Biochemist: The target is an OmpH family outer membrane protein from Hymenobacteraceae: MLLLSLFLVSNLSQAQTPITQVHKAADKLTREMVSVLQLNEADAVQLYKYNRERFTKLATLQQQAAQLTQRQEDLKRSQLEQEYHERIFRILNAQQYVQYKRFKESRREFTQPTQVMASLGR

The starting binder is a nanobody: QVQLVESGGGLVQAGGTLKLSCAASGSISSFDTMAWYRQAPGKQRELVASIILGRLRLYADSVKGRFTISKDNAENTLYLRMNSLKPEDTAVYYCKALRIPGDDYYNYWGQGTQVTVSS

Structure prediction before any mutation:
């Protein structure tokens, strides 16, 4: 006796993470980084822009992921992370950069970005 | 030329509340940051609170939960509401604005307003 399970496949668009939730998460990270790295106001302006850009690009990549192979998704993520880290490197002095490397190793926003972005949709 | 003028300082007992105002002679929406700094006698000027790009509010650890920075673009005024004041908050409080056109940046400072918190 063969049991067939029918799963309804919805053609409805998946709910996108609202941009306000993306920006809110980026801003939380920015506050923490400004404190840890002891950034001045001008550098804080740059970091604010970079974090919102990074989180927005990660959210866009998450939305596109069903249309990509794993290799394509990994390449796109690697490219956007490299661009972000190069921008951060340019604004930090040597001591701040050491603190930045330690900070990212402890933060899910850097070690598990895909999981963090998935959690914002809830 | 942008001018910043602080007001609302004064003498208050510990635990009290003050609201500082900073009136700008031009549109405050044109600044990349607006902030409050303070300088106690014999100390360096320190950041108290800032608004980055009209969105992100930052606070010194010593004032988190007690002070609130805000602005009113229509009135061209920056505010600092100070609750639960302590003697350690005694300082001259300065309004600051920052513009970053291209690769240059310009700082604008007010004259300061004295806040004195008595025990």
């Amino acid at each position: 006796m063969l049991l067939l399970s029918l799963f309804l496949v919805s053609n409805l668009s998946q709910a996108q993470t609202p941009i306000t939730q993306v920006h809110k998460a980026a801003d939380k990270l920015t506050r923490e980084m400004v404190s840890v790295l002891q950034l001045n106001e001008a550098d804080a302006v740059q970091l604010y822009k970079y974090n919102r850009e990074r989180f927005t690009k990660l959210a866009t990549l998450q939305q596109q992921a069903a249309q990509l192979t794993q290799r394509q998704e990994d390449l796109k993520r690697s490219q956007l992370e490299q661009e972000y880290h190069e921008r951060i490197f340019r604004i930090l002095n040597a001591q701040q950069y050491v603190q930045y490397k330690r900070f990212k190793e402890s933060r899910r926003e850097f070690t598990q970005p895909t999981q963090v972005m998935a959690s914002l949709g809830r | 030329q942008v001018q910043l003028v602080e007001s609302g300082g004064g003498l208050v007992q510990a635990g009290g509340t003050l609201k500082l105002s900073c009136a700008a002679s031009g549109s405050i929406s044109s600044f990349d940051t607006m902030a409050w700094y303070r300088q106690a006698p014999g100390k360096q000027r320190e950041l108290v609170a800032s608004i980055i790009l009209g969105r992100l509010r930052l606070y010194a650890d010593s004032v988190k939960g007690r002070f609130t920075i805000s602005k009113d673009n229509a009135e061209n005024t920056l505010y600092l509401r100070m609750n639960s004041l302590k003697p350690e908050d005694t300082a001259v409080y300065y309004c600051k604005a920052l513009r970053i056109p291209g690769d240059d940046y310009y700082n604008y400072w007010g004259q300061g307003t004295q806040v004195t918190v008595s025990s």

Where do they meet?

Structural biologist: On a helical surface of the target, where Val34, Ala42, Ala44, Val45 and Tyr48 lie among charged residues, including Asp27, Arg31, Glu41, Lys49 and Arg52. Numbering runs sequentially along each chain, without an antibody scheme. The structures and binding effects, however plausible, are computed rather than measured.

Biochemist: Binder Ile52 rests against target Ala44, Val45 and Tyr48, while binder Arg55 touches Tyr48 near the target's Arg52. Is leucine in place of Ile52, with glutamate in place of Arg55, likely to hurt?

Structural biologist: Yes, the pair is predicted to hurt binding, so the starting design remains our baseline. The variant has no reliable placement on the target, and I can't separate the two swaps.

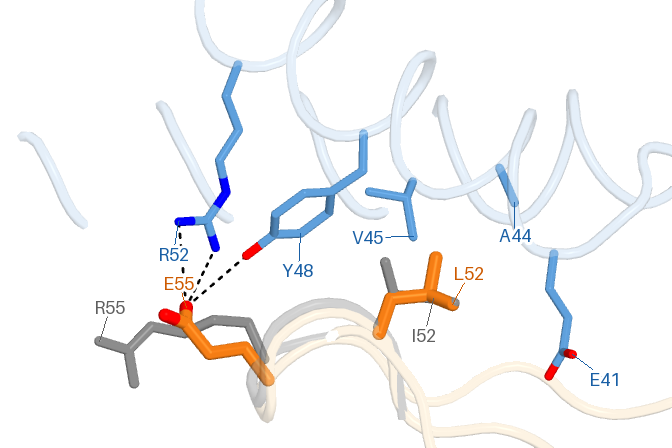
Leucine in place of Ile52 and glutamate in place of Arg55, with old side chains gray, new ones orange, and target residues including Val45, Tyr48 and Arg52 blue. The close-ups each come from a single predicted structure, whose polar contacts are dashed; only those that persist from model to model count as bonds in the text.

Biochemist: Binder Arg57, in CDR2, only grazes target Arg31. Does proline in place of Arg57 impair binding?

Structural biologist: Yes, predicted binding is impaired, and the pose becomes uncertain. Proline restricts the backbone and removes its amide hydrogen, which may matter more than that faint contact.

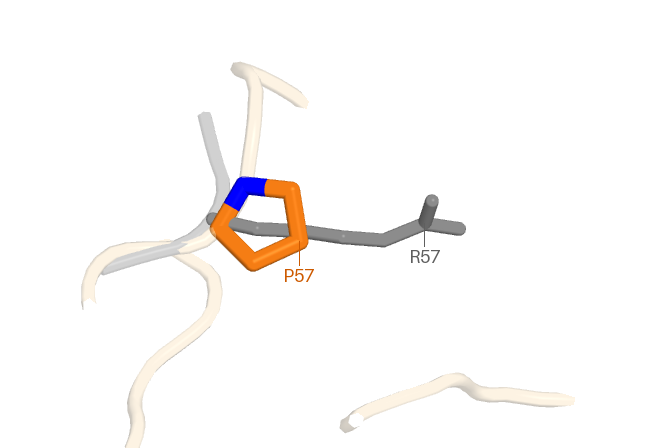
Proline in place of Arg57, laid onto the baseline pose, with no target residue close enough to draw.

Biochemist: Binder Leu53 lies against target Val45, Tyr48 and Lys49. What happens with phenylalanine in place of Leu53?

Structural biologist: Modelled binding gets weaker. No dependable arrangement emerges, so the contacts can't tell us why.

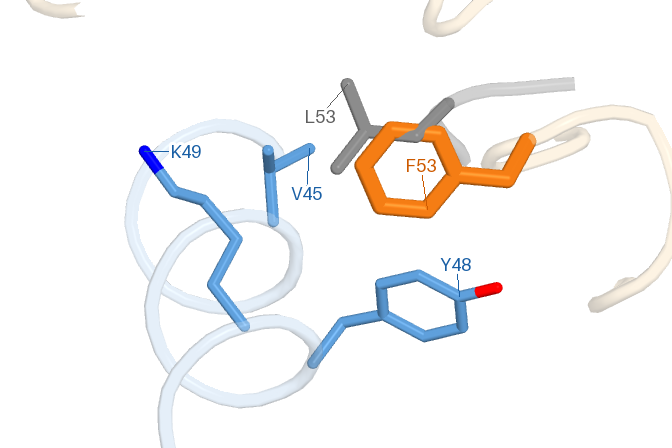
Phenylalanine in place of Leu53, beside target Val45, Tyr48 and Lys49.

Biochemist: Thr33 in CDR1 hydrogen-bonds to target Glu41, while Asp104 in CDR3 has no lasting contact. Is serine in place of Thr33, with arginine in place of Asp104, deleterious?

Structural biologist: No, it is predicted to be advantageous, and both swaps enter the baseline. Ser33 keeps the hydrogen bond and also nestles against Glu41. Binder Asp32 gains contact with target Val45, although binder Ser50 loses its bond to Glu41. The smaller serine may fit more closely, but Arg104, despite making no steady contact, could contribute through charge.

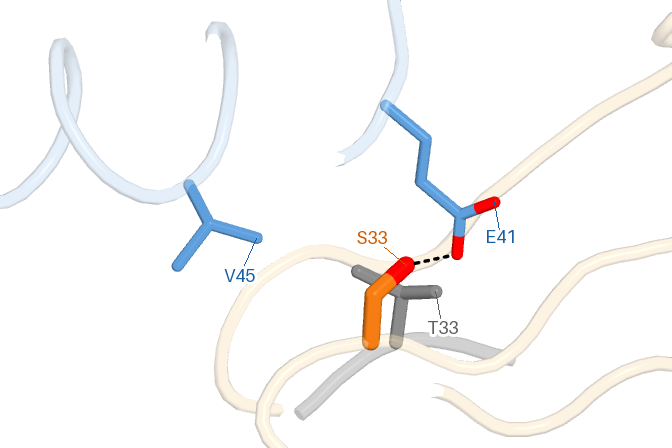
Serine in place of Thr33, beside target Glu41 and Val45.

Biochemist: With Ser33 against target Glu41 and Arg104 free, is threonine in place of Ser33, plus lysine in place of Arg104, worth it?

Structural biologist: Probably not; binding is predicted to fall. Thr33 keeps the hydrogen bond but loses the close packing, and the binder's Ser50 and Asp32 contacts revert. Lys104 stays free and positive, which hints that position 33 matters more.

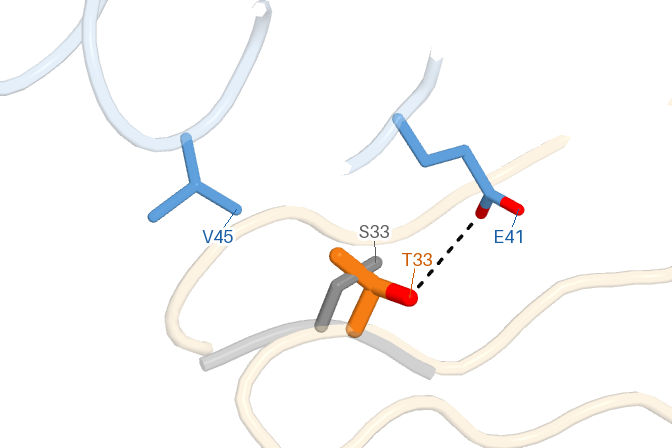
Threonine in place of Ser33, beside target Glu41 and Val45.

Biochemist: Binder Ile52 and Leu53 both touch target Val45 and Tyr48. Would leucine in place of Ile52 and tyrosine in place of Leu53 hurt?

Structural biologist: No, they are expected to help, and both are carried forward. Leu52 covers the same target residues as isoleucine, and Tyr53 touches Val45 and Tyr48 but not Lys49. Binder Asp32, Arg55 and Ile100 each lose some packing, so the contacts don't readily explain the gain.

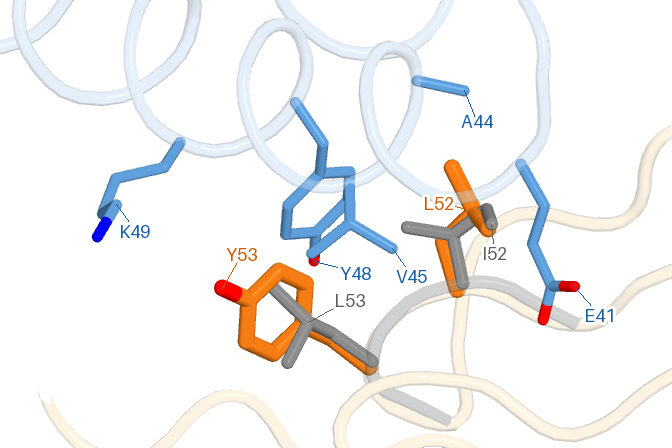
Leucine in place of Ile52 and tyrosine in place of Leu53, near target Ala44, Val45, Tyr48 and Lys49.

Biochemist: Binder Leu52 covers that patch, and Leu58 leans on target Arg31 and Val34. Does isoleucine in place of Leu52, with aspartate in place of Leu58, impair binding?

Structural biologist: Yes, severely in the prediction, leaving no credible pose. Earlier designs accommodate isoleucine, so I suspect the aspartate. Even with Arg31 nearby, a short carboxylate is a poor substitute for leucine against valine and arginine's hydrocarbon stem.

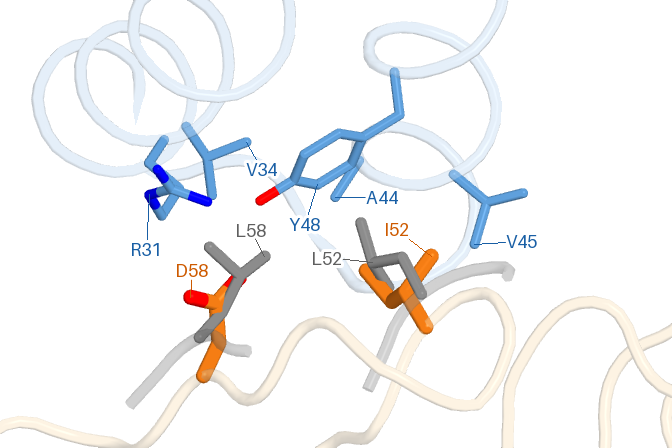
Isoleucine in place of Leu52 and aspartate in place of Leu58, near target Arg31, Val34, Val45 and Tyr48.

Biochemist: Leu58 has those same partners, and Tyr105 in CDR3 sits on target Ala42. What happens with proline in place of Leu58 and isoleucine in place of Tyr105?

Structural biologist: Computed binding gets much weaker, with no settled placement. Proline could distort the backbone and isoleucine lacks the ring's reach; either or both may be responsible.

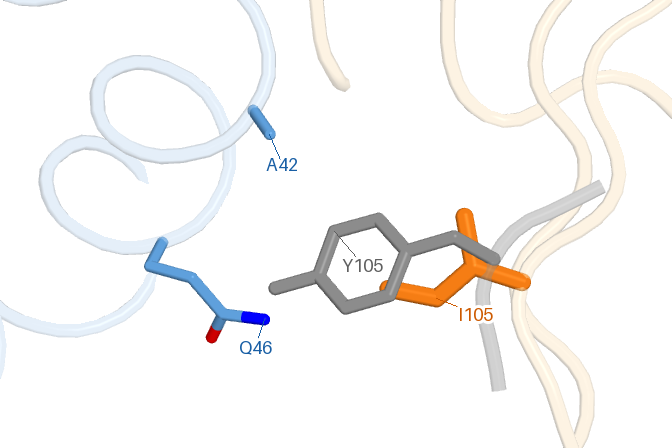
Isoleucine in place of Tyr105, laid onto the baseline pose near target Ala42 and Gln46.

Biochemist: At that contact with target Ala42, is phenylalanine in place of Tyr105 deleterious?

Structural biologist: No, it is predicted to be neutral, and the baseline keeps tyrosine. Phe105 still rests on Ala42, suggesting the hydroxyl is dispensable here.

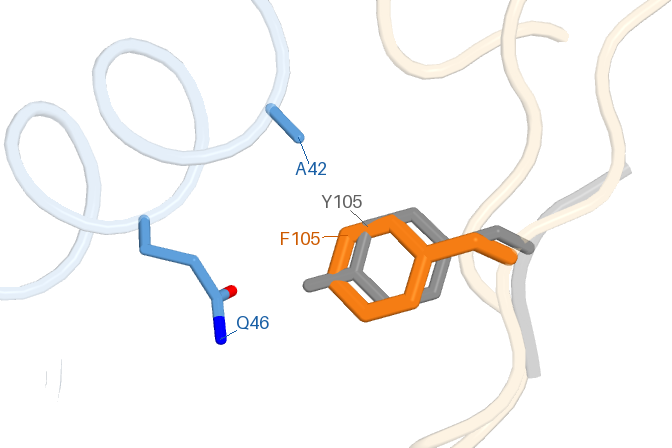
Phenylalanine in place of Tyr105, beside target Ala42 and Gln46.

Biochemist: Binder Arg57 still just brushes target Arg31. Is glutamate in place of Arg57 worthwhile?

Structural biologist: Probably, yes. A gain in binding is predicted, and Glu57 joins the baseline. It too only brushes Arg31, while binder Tyr53 now reaches target Lys49. A negative charge may suit this basic neighbourhood, though Glu57 forms no salt bridge.

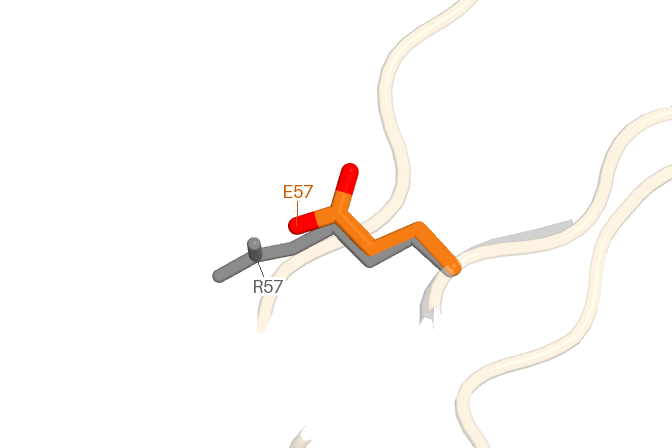
Glutamate in place of Arg57, with no target residue close enough to draw.

Biochemist: Binder Tyr53 now spans target Val45, Tyr48 and Lys49. Is glycine in place of Tyr53 likely to hurt?

Structural biologist: No, the modelled interaction stays about the same, so the baseline is unchanged. Gly53 hardly reaches Tyr48, but binder Asp32 forms a salt bridge with Lys49, which may offset the lost packing.

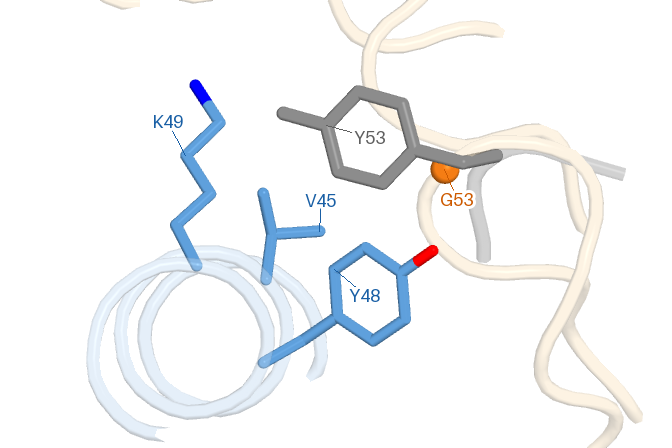
Glycine in place of Tyr53, beside target Val45, Tyr48 and Lys49.

Biochemist: Binder Leu52 meets target Ala44, Val45 and Tyr48, and Leu58 meets target Arg31 and Val34. Do phenylalanine in place of Leu52 and tryptophan in place of Leu58 impair binding?

Structural biologist: Yes, predicted binding drops sharply, and no trustworthy pose remains. Both replacements are hydrophobic, so excess bulk at one or both sites is the likely trouble.

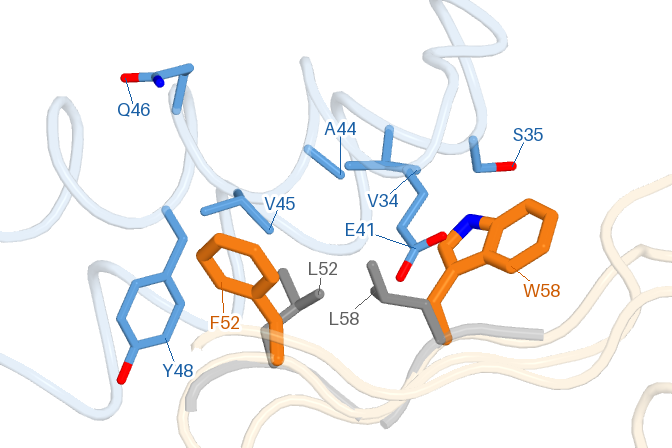
Phenylalanine in place of Leu52 and tryptophan in place of Leu58, laid onto the baseline pose near target Val34, Ala44, Val45 and Tyr48.

Biochemist: Asp32 in CDR1 only skims target Val45. What happens with tryptophan in place of Asp32?

Structural biologist: Binding is expected to get far weaker. Without a reliable pose, I can only suggest that the large ring crowds the interface or disturbs the loop.

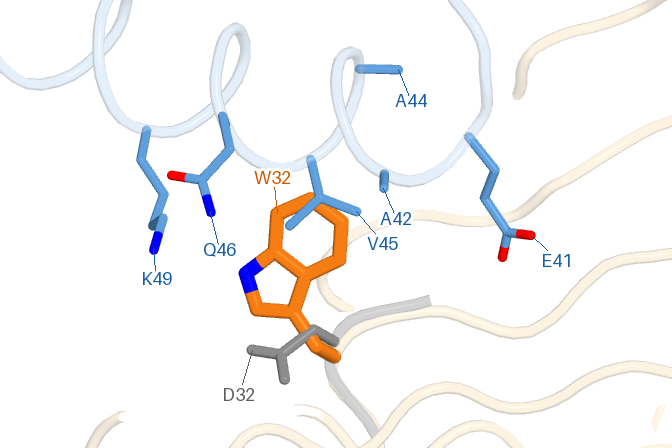
Tryptophan in place of Asp32, laid onto the baseline pose near target Glu41, Val45, Gln46 and Lys49.

Biochemist: Binder Tyr53 covers target Val45, Tyr48 and Lys49, while Tyr105 touches target Ala42 and hydrogen-bonds to Gln46. Is isoleucine in place of both Tyr53 and Tyr105 deleterious?

Structural biologist: Yes, it is predicted to be. Ile53 retains only Tyr48, Ile105 scarcely reaches Ala42, and binder Leu52 loses Tyr48. New packing by binder Asp32 and Ile100 apparently doesn't compensate. Since position 53 can do without a ring, I suspect the loss at 105, though a branched Ile53 could also unsettle its neighbour.

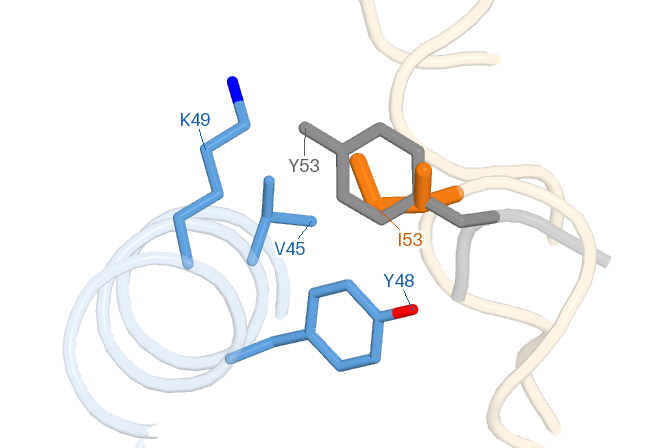
Isoleucine in place of Tyr53, beside target Val45, Tyr48 and Lys49.

Biochemist: Binder Ser33 sits against target Glu41 and hydrogen-bonds to it. Is alanine in place of Ser33 worth it?

Structural biologist: Probably not; a large fall in binding is predicted. Ala33 makes only glancing contact with target Glu41 and Val45. Binder Tyr37 gains packing on Glu41, while Tyr53 loses target Lys49. Alanine is serine without the hydroxyl, so that hydrogen bond looks important.

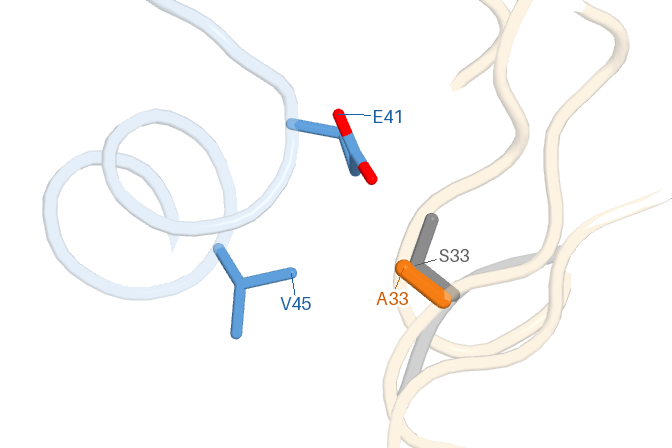
Alanine in place of Ser33, beside target Glu41 and Val45.

Biochemist: Binder Arg55 hydrogen-bonds to target Tyr48 near the target's Arg52, and Tyr53 still covers its patch. Would glycine in place of Tyr53, with glutamate in place of Arg55, hurt?

Structural biologist: No, the pair is predicted to help, and it becomes the baseline. Glu55 forms a salt bridge with target Arg52, despite lying near target Asp27, and binder Asp32 pairs with target Lys49. Glycine alone is neutral, so the gain probably comes from turning repulsion into attraction at 55. Context seems to matter, since Glu55 also appears in the weaker first variant, beside Leu53.

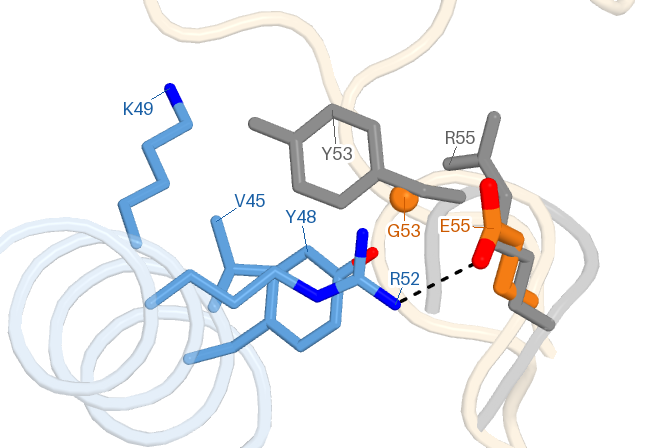
Glutamate in place of Arg55 and glycine in place of Tyr53, near target Val45, Tyr48, Lys49 and Arg52.

Biochemist: Binder Glu57 now has a backbone hydrogen bond to target Arg31, and Asn107 in CDR3 has no stable contact. Does arginine in place of Glu57, with aspartate in place of Asn107, impair binding?

Structural biologist: No, predicted binding is left intact, and neither swap is kept. The backbone bond survives and Asp107 stays free, while binder Tyr105 loses its bond to target Gln46. Glutamate's earlier advantage may depend on context, or Asp107 may offset its loss.

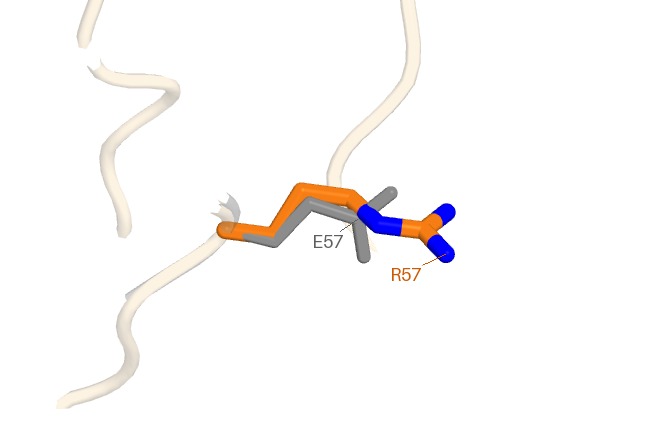
Arginine in place of Glu57, with no target residue close enough to draw.

Biochemist: Binder Ser33 bonds to target Glu41, and Glu55 pairs with target Arg52. What happens with aspartate in place of Ser33 and threonine in place of Glu55?

Structural biologist: Modelled binding gets much weaker, with no convincing pose. Asp33 would face another negative charge, and threonine cannot keep the salt bridge, so both may contribute.

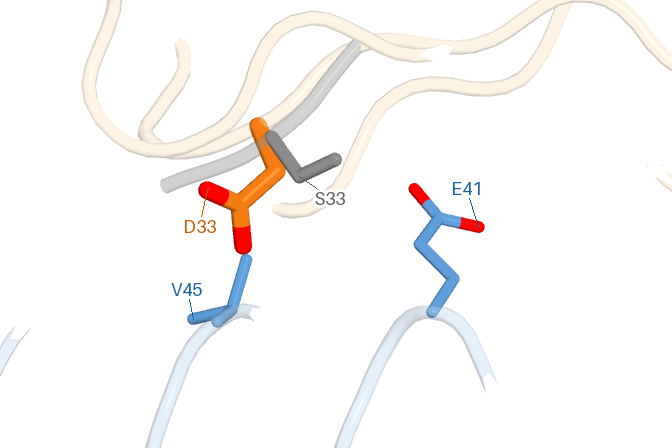
Aspartate in place of Ser33, laid onto the baseline pose near target Glu41 and Val45.

Biochemist: Which design comes out best overall?

Structural biologist: The standing baseline: QVQLVESGGGLVQAGGTLKLSCAASGSISSFDSMAWYRQAPGKQRELVASILGGELELYADSVKGRFTISKDNAENTLYLRMNSLKPEDTAVYYCKALRIPGDRYYNYWGQGTQVTVSS

It differs from the start by carrying Ser33, Leu52, Gly53, Glu55, Glu57 and Arg104. Its predicted binding is far better, and its interface is modelled with confidence.

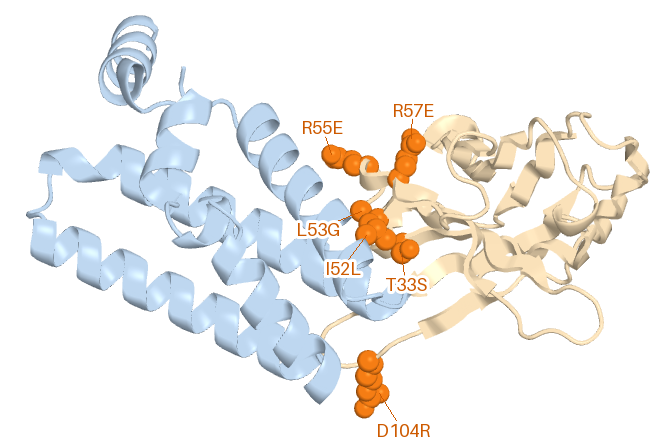
The whole final complex, target pale blue and binder pale orange, with side chains that differ from the start as orange spheres.

Biochemist: So what does this target want from a binder?

Structural biologist: The predictions favor surrounding target Glu41 with polar partners: a small hydroxyl at binder position 33, a hydrogen bond from framework Tyr37 and a salt bridge from CDR3 Lys96. They favor medium aliphatic side chains at binder 52 and 58, the first against target Ala44, Val45 and Tyr48, the second against Arg31 and Val34. An aromatic ring at binder 105 appears to suit target Ala42. Binder Leu56, Leu98 and Ile100 add packing, though like Tyr37 and Lys96 they are never varied.

Near the target's basic residues, the predictions lean toward acids: binder Glu55 for target Arg52, binder Asp32 for target Lys49 when Gly53 leaves room, and less certainly Glu57. They argue against losing the hydroxyl at binder 33, and against tryptophan at 32, phenylalanine at 53 or proline at 57. From paired swaps only, they also disfavor an acid at 33, aspartate or proline at 58, and large aromatics at 52 and 58.